A binder at this site on the ApeI dehydratase-like domain-containing protein from Rhodanobacteraceae faced a mixed chemical problem. Along the target's strands, leucines lay among polar and charged side chains, with aspartates in the adjoining loops and arginines on a nearby helix. Covering such a surface meant burying hydrocarbon without leaving polar groups short of partners.

Target sequence: MNTRHADPLILHEQRDDDGCTLQLQVPVDLACFAGHFPQAPVLPGVAQVAWALRLAASRLGTSPHCREMETLKFQHLLRPGDRVTLTLRHDHTNGKLHFAYREAGTAYSSGRLVLEPHA

Starting antibody Fv: VH: QVQLQQSGPRLVRPSQTLSLTCAISGDSISTSRNWHSWIRQSPSRGLEWLGRTYSSGSGDNYYAVSVKSRITVNPDTSRNQFTLQLNSVTPEDTALYYCARPDFDTPNGVYFAYWGQGTLVTVSS VL: QSALTQPASVSGSPGQSITISCTGTSSVVGTFDLVSWYQQHPDKAPKVLLYDVKKLPSGVSSRFSGSKSGNTASLTISGLQAEDQADYHCSSLASGNNWVFGGGTKLTVL

A model of the two together, with the target as the first chain:
């Protein structure tokens, strides 16, 4: 198993009819924080997408690879130590994964990932 | 209520595979949204978390670094059980083994709410 | 080995209060409120006493309380009783979604 984007701390998870909801805590010791803005580290958007893909793969059986990203929004920064709720929904008909990172009325990011077919 | 009942051998030879089973009553692992963990205890190391799996159909497995190369934890939904396999055991693996899980039906903090009765496993010739 | 350090033993007399410490790093104890405490009587499985540092599960006596300062979490047992004689373990969630436990503390009630 590669650790290119080490998993967030997963504090709770709950499956609903449309997907799953995960309560996360952004770790303080991720490798991605060491090389960029060390005085004010932020969780990169690519890491947020990677977490959405990997966590959906293990929970919903979706492909861990996407070929296209649609309607991406990154409205607020996520930082080490932040709590955030990740909502994942699999659109079986169109082969897409919807994700949203939200907490306490704040929308941090969201998007729609067009999944590659599994080999 | 939910109960965890363990089974498995008490004596295993070095280099063999230790296999333990945890049967669940009062809940169905095929429909529940729970983690299932194994934790062992010895006088020299105390309590040591070994790893976990998610209930039915999930590949969400995390393992302790100390055993990661030798351990597998899997659900068995047809028997409402989950299992531990620890390969290539040595006498250092002698311990009291517990299965444990949280209670995700009550959205509280993360802790091990339910424990099995424990299985003492001795690894020796 | 253990990312969490506890004293090996503590003792007290009935009616007294005692405190058991659990010290780790900022990533395991200091930054997040994820410490839980377990009581274990001889030949029994552990039983949760506190989670999220100081939260009390249903059915657990309010004589047990928790706190955290810096990188040290503490379990306090007030009004010590003979049945409190047991082993006490702290636990937290560490990097990589690995649970870690302290080495345990044996409480003797004199």
């Amino acid at each position: 198993m590669n650790t290119r984007h080490a998993d967030p701390l997963i504090l709770h998870e709950q499956r609903d009819d449309d997907g799953c909801t995960l309560q996360l805590q952004v770790p303080v010791d991720l490798a991605c924080f060491a090389g960029h803005f060390p005085q004010a580290p932020v969780l990169p958007g690519v890491a947020q997408v990677a977490w959405a893909l990997r966590l959906a793969a293990s929970r919903l059986g979706t492909s861990p690879h996407c070929r296209e990203m649609e309607t991406l929004k990154f409205q607020h920064l996520l930082r080490p130590g932040d709590r955030v709720t990740l909502t994942l929904r699999h659109d079986h008909t169109n082969g897409k994964l919807h994700f949203a990172y939200r907490e306490a009325g704040t929308a941090y990011s969201s998007g729609r990932l067009v999944l590659e077919p599994h080999a | 209520q939910v109960q965890l009942q363990q089974s498995g051998p008490r004596l295993v030879r070095p280099s063999q595979t230790l296999s333990l089973t945890c049967a669940i009553s009062g809940d169905s692992i095929s429909t529940s949204r729970n983690w299932h963990s194994w934790i062992r205890q010895s006088p020299s190391r105390g309590l040591e978390w070994l790893g976990r799996t998610y209930s039915s159909g999930s590949g969400d497995n995390y393992y302790a670094v100390s055993v990661k190369s030798r351990i597998t934890v899997n659900p068995d939904t047809s028997r409402n059980q989950f299992t531990l396999q620890l390969n290539s055991v040595t006498p250092e693996d002698t311990a009291l083994y517990y299965c444990a899980r949280p209670d995700f039906d009550t959205p509280n903090g993360v802790y091990f709410a339910y424990w099995g009765q424990g299985t003492l496993v001795t690894v020796s010739s | 080995q253990s990312a969490l350090t506890q004293p090996a033993s503590v003792s007290g007399s009935p009616g007294q209060s005692i405190t058991i410490s659990c010290t780790g790093t900022s990533s395991v104890v200091g930054t997040f409120d994820l410490v839980s405490w377990y009581q274990q009587h001889p030949d029994k499985a552990p039983k949760v006493l506190l989670y999220d540092v100081k939260k009390l599960p249903s059915g657990v006596s309010s004589r047990f309380s928790g706190s955290k300062s810096g990188n040290t979490a503490s379990l306090t047992i007030s009004g010590l009783q003979a049945e409190d004689q047991a082993d006490y373990h702290c636990s937290s969630l560490a990097s990589g979604n690995n649970w870690v436990f302290g080495g345990g503390t044996k409480l003797t009630v004199l």

Every structure described here was predicted, and every outcome was calculated from the modelled interface rather than measured. Numbering is sequential along each chain; binder residues carry VH or VL, and residues without a prefix are the target's.

Initially, VH R33, VH W35 and VH Y54 lay along the strand from I10 to R15, and VH D60 paired with R59. VL covered L9 and L11, with VL N97 hydrogen bonding to the backbone of P8 and I10.

The first variant, VH S58D with VL L93K and VL S95A, was predicted to be very harmful. In the parent, VH S58 had grazed the target's S58, VL L93 had rested on L9, and VL S95 had hydrogen bonded to D29. No reliable pose emerged, so the new contacts were unknown, but putting a charged lysine against leucine was a plausible liability.

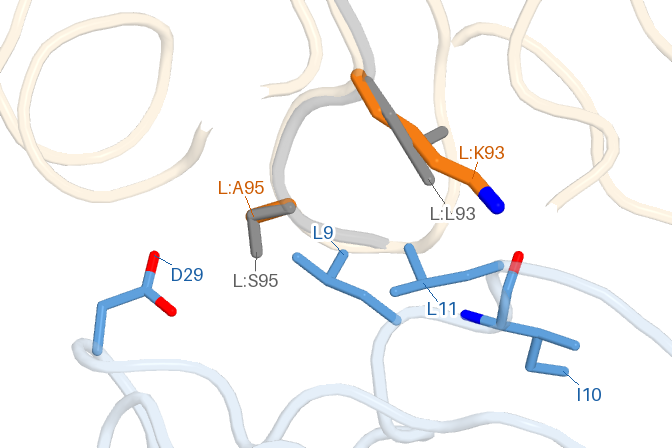
VL L93K and VL S95A are shown near L9, L11 and D29, with old side chains gray, new ones orange and target residues blue. Throughout, dashed lines are the polar contacts of just the one model drawn; the text follows the consensus of the predictions, so the two can differ.

The calculation strongly disfavored VH R33S, VH W35R and VL N97I. The original residues had touched Q14, I10 and L9, respectively, and the variant could not be placed with confidence. Isoleucine lacks an amide to bond with the backbone of P8 and I10, which may have contributed.

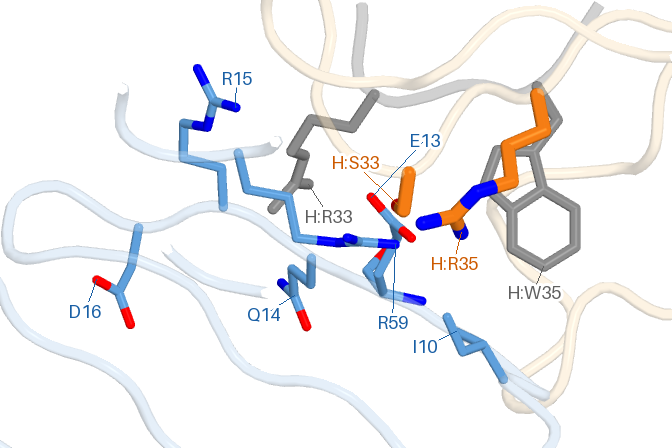
VH W35R and VH R33S are overlaid on the parent's pose beside I10, E13, Q14 and R15.

Combining VH R33G, VH V110I and VL A94Y was predicted to diminish binding. The glycine traded arginine's contacts with Q14 and R15 for a backbone bond to E13, while VH S32 picked up R15. The isoleucine stayed on L11, and the tyrosine, like the alanine, only skimmed L9. Packing of VH W35 on I10 and VL L93 on L9 disappeared, suggesting that the new hydrogen bonds did not repay the lost burial.

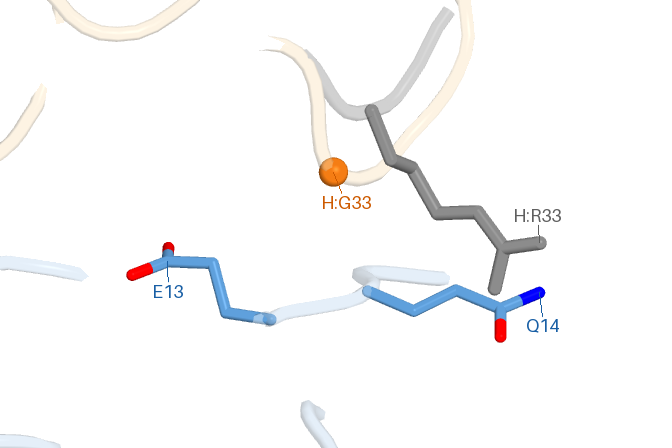
VH R33G is shown by E13 and Q14, with the parent overlaid on the new pose.

VH G59H, VH F104H and VL N97M were computed to be highly unfavorable. The glycine had sat at the fringe by S58, while the phenylalanine had lain against H12 and bonded to it through its backbone. With no dependable pose, the cause stayed open, although methionine could not have reproduced the hydrogen bonding of the VL N97 amide.

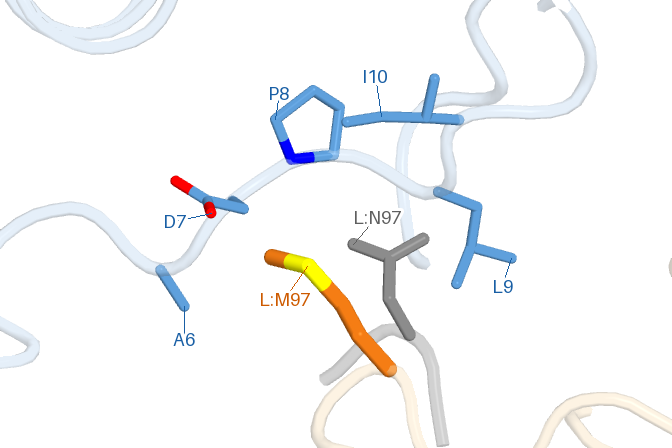
VL N97M is overlaid on the parent's pose near P8, L9 and I10.

Predicted binding diminished sharply with VH R33W, VH D60W and VL N97L. Hydrophobic groups replaced the polar partners of R15, R59 and the backbone of P8 and I10. The model settled on no trustworthy arrangement; forfeiting a salt bridge along with hydrogen bonds was a likely cost.

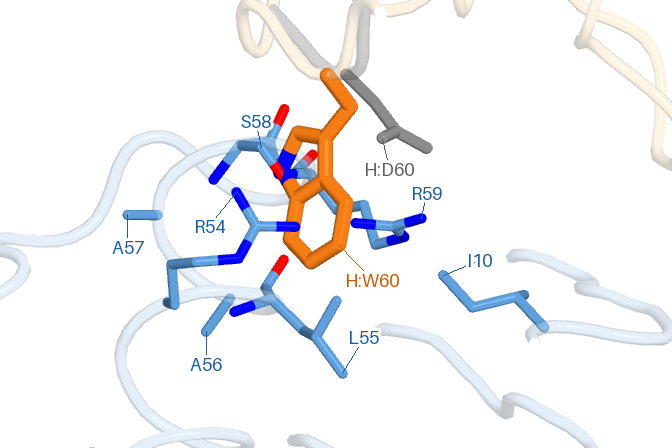
VH D60W is overlaid on the parent's pose beside R54, S58 and R59.

A variant carrying VH Y54W, VH D60H and VL L34N was heavily disfavored by the calculation. The parent had used these positions to lean on E13, pair with R59 and cover L11. The new geometry was uncertain, but histidine offered arginine no negative charge, and asparagine was probably a poor neighbor for leucine.

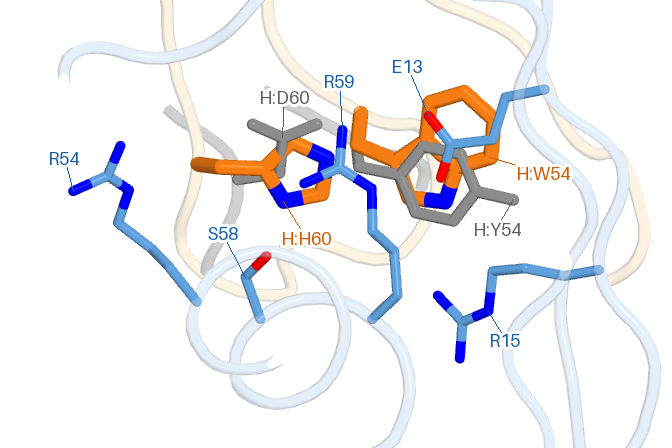
VH D60H and VH Y54W appear with E13, R15, R54 and R59.

Together, VH R33F, VH Y54F and VL S95F were predicted to be harmless, with no clear gain. The VH phenylalanines kept the packing on Q14 and E13, although the bond to the R15 backbone went. VL F95 exchanged a hydrogen bond to D29 for packing against P27 and D29, possibly an even trade. The starting design remained the parent.

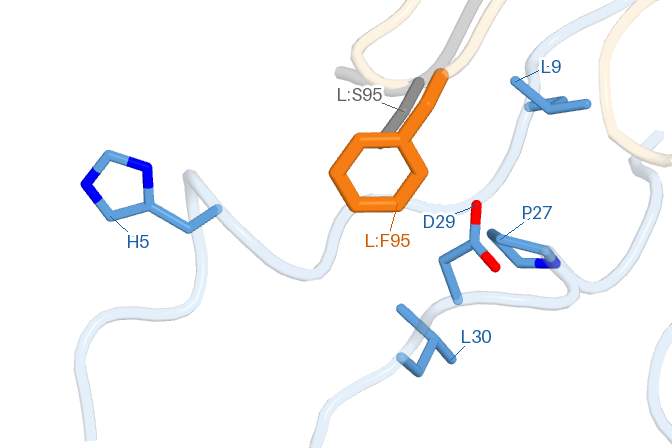
VL S95F is shown with L9, P27 and D29.

VH S58L, VH P107K and VL L93F were predicted to boost binding greatly. In CDR-L3, the phenylalanine spanned L9 and L11, where leucine had reached only L9. In CDR-H3, lysine lay against H12, which proline had merely brushed, and VH G109 gained a backbone bond with L11. VH L58 remained marginal, and VH R33 left Q14. Fuller coverage of the leucines and closer backbone pairing could explain the gain, though no replacement was tested alone. All three were carried forward.

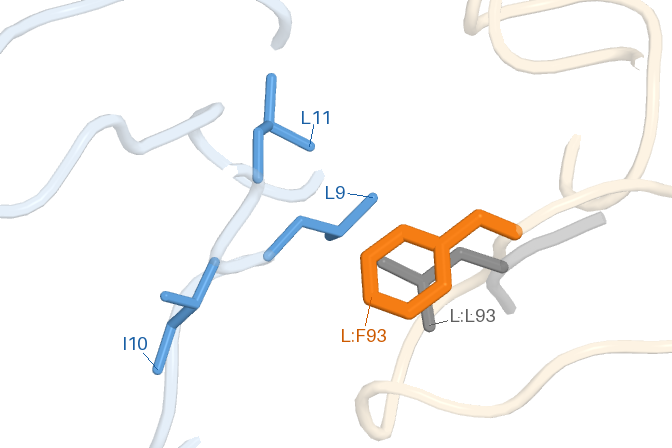
VL L93F is shown against L9, I10 and L11.

On this new parent, VH W35Y, VH T106D and VL F32Y were computed to be favorable. VH Y35 gave up the tryptophan's broad coverage of I10 through H12 but kept its packing and hydrogen bond with E13. VH D106, where threonine had made no lasting contact, bonded through its backbone to H12 as VH F104 let go. VL Y32 retained the ring's packing on L9, Q25, P27 and V28, adding a bond to the V28 backbone and bonds from its own backbone to Q25 and R83. VH R52 and VH Y54 also gained bonds to the target's backbone. The richer polar network probably outweighed the lost packing, and this variant became the parent.

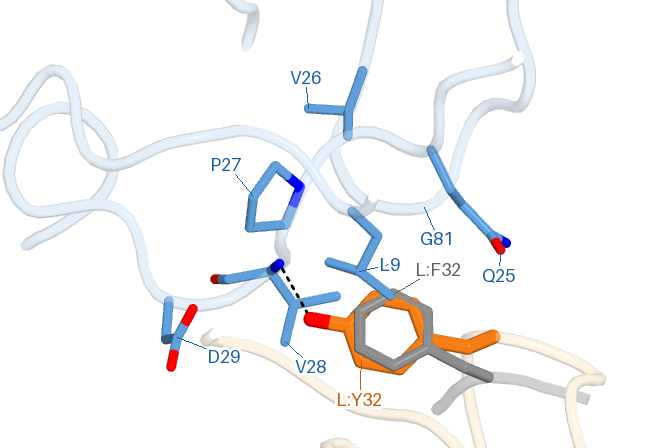
VL F32Y is shown among L9, Q25, P27 and V28.

The calculation was essentially indifferent to VH N34S, VH Y54F and VH S56D. Phenylalanine preserved the packing on E13 but lost the bond to its backbone, suggesting that the hydroxyl was dispensable in this combination. VH S34 stayed clear of the target, and VH D56 only just reached R15. The parent was kept.

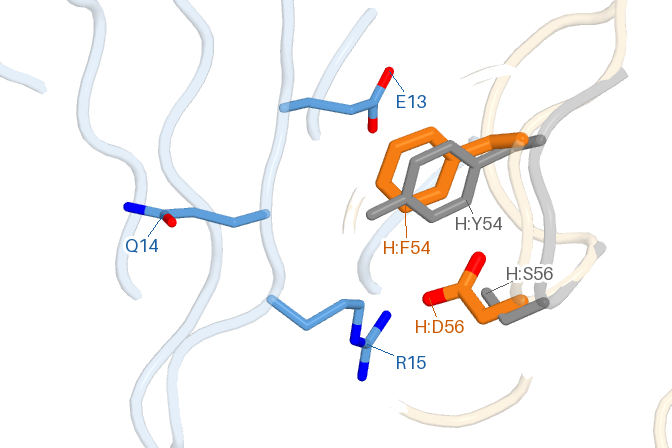
VH Y54F and VH S56D appear alongside E13, Q14 and R15.

VH Y35W, VH D60E and VH K107P were predicted to be harmful. The glutamate preserved the aspartate's salt bridges to R54 and R59, as well as its proximity to the like-charged D7. The restored tryptophan made no hydrogen bond to E13, and proline, like lysine in this parent, made only glancing contacts. VH R52 and VH Y62 lost hold of I10, and VL D33 of R83, so the penalty may have come from a broader shift in fit.

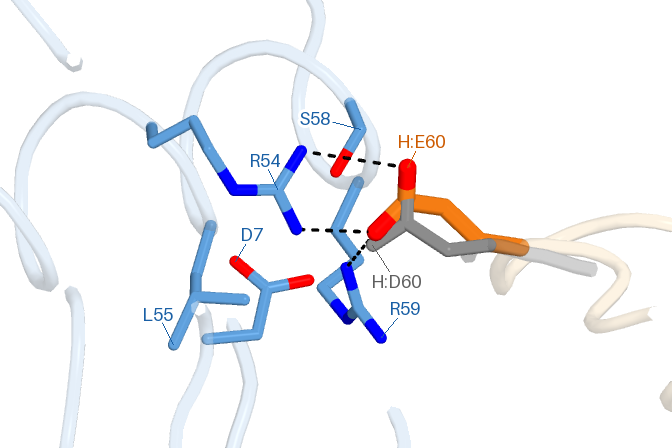
VH D60E is shown with D7, R54, S58 and R59.

Predicted binding hardly changed with VH R33Q, VH Y35F and VH D105E. Glutamine stayed against Q14 and added a bond to the R15 backbone. Phenylalanine lost the hydrogen bond to E13 but lay against both H12 and E13, while glutamate gave up a faint contact with H12. These small changes may have cancelled, and none was retained.

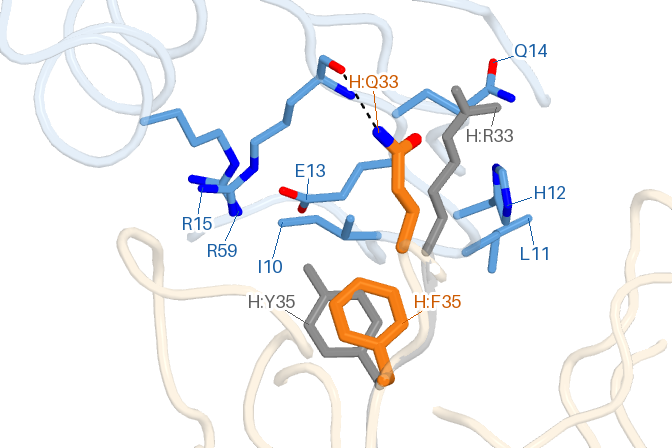
VH R33Q and VH Y35F appear beside H12, E13, Q14 and R15.

The set of VH G59A, VL D52S and VL N97H was computed to be very unfavorable. Serine abolished the salt bridge to R83. Histidine lay against D7, L9 and I10 and kept the bond to the P8 backbone, but lost that to I10, while the alanine remained peripheral. Elsewhere, VH Y62 came off I10 and VL Y32 lost its bond to Q25. Added bulk apparently could not substitute for well-placed polar contacts.

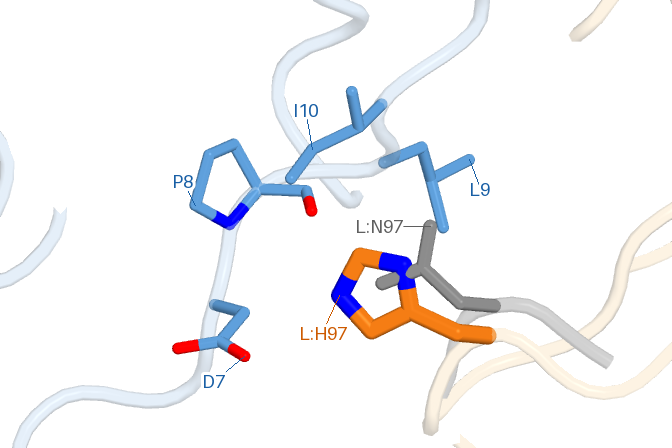
VL N97H is shown next to D7, P8, L9 and I10.

The calculation disfavored VL Y32L, VL L34W and VL A94E. Leucine held none of the tyrosine's contacts. Tryptophan kept L11 and extended to Q25 and R83, but VL D33 and VL D52 lost their bonds to R83. The glutamate, like alanine, scarcely met L9. The larger ring seemingly could not make up for the losses around it.

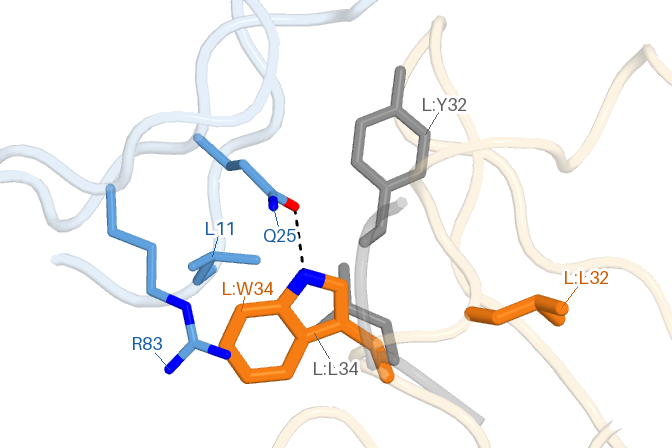
VL Y32L and VL L34W are shown near L11, Q25 and R83, with the parent overlaid on the new pose.

VL Y32M, VL L34V and VL F93V were predicted to diminish binding severely. Methionine found no stable contact where tyrosine had made many. Both valines fell short of L11, with VL V34 touching R83 and VL V93 keeping only L9. Uncovering L11 while losing the tyrosine probably accounted for the size of the drop.

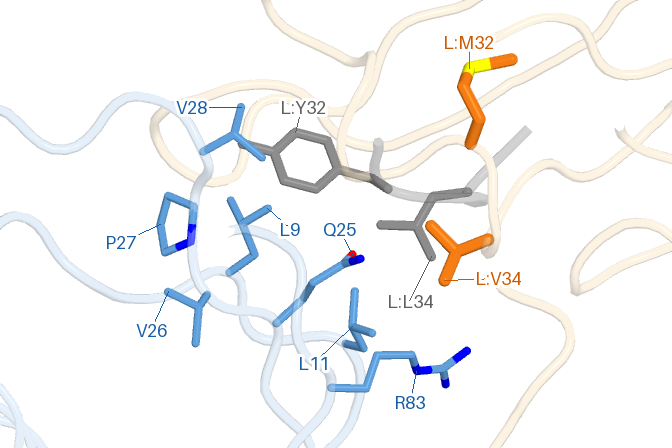
VL Y32M and VL L34V appear with L9, L11, Q25, V28 and R83.

The best design overall carried VH W35Y, VH S58L, VH T106D, VH P107K, VL F32Y and VL L93F, and was predicted to bind far better than the start, with a confidently modelled interface.

Its sequence: VH: QVQLQQSGPRLVRPSQTLSLTCAISGDSISTSRNYHSWIRQSPSRGLEWLGRTYSSGLGDNYYAVSVKSRITVNPDTSRNQFTLQLNSVTPEDTALYYCARPDFDDKNGVYFAYWGQGTLVTVSS VL: QSALTQPASVSGSPGQSITISCTGTSSVVGTYDLVSWYQQHPDKAPKVLLYDVKKLPSGVSSRFSGSKSGNTASLTISGLQAEDQADYHCSSFASGNNWVFGGGTKLTVL

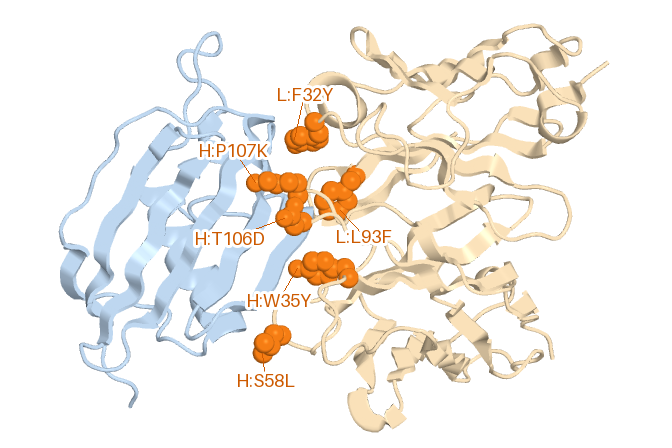
The whole complex is shown with the target pale blue, the binder pale orange and side chains that differ from the start as orange spheres.

Because replacements came in groups, the lessons for single positions remained inferences. The predictions favored broad hydrophobic cover for L9 and L11, from aromatic rings at VL 32 and VL 93 supported by VL L34 and VH V110. Around that patch they favored matched polar partners: asparagine at VL 97 for the backbone of P8 and I10, an acid at VH 60 for R54 and R59, and aspartate at VL 52 for R83. Tyrosine or phenylalanine suited VH 35 and VH 54 beside E13, while VH 33 and VL 95 allowed some variety. The changes to avoid were those found only in disfavored variants: replacing VL N97, removing either acid, putting small or polar side chains at VL 34 or VL 93, and giving up the ring at VL 32.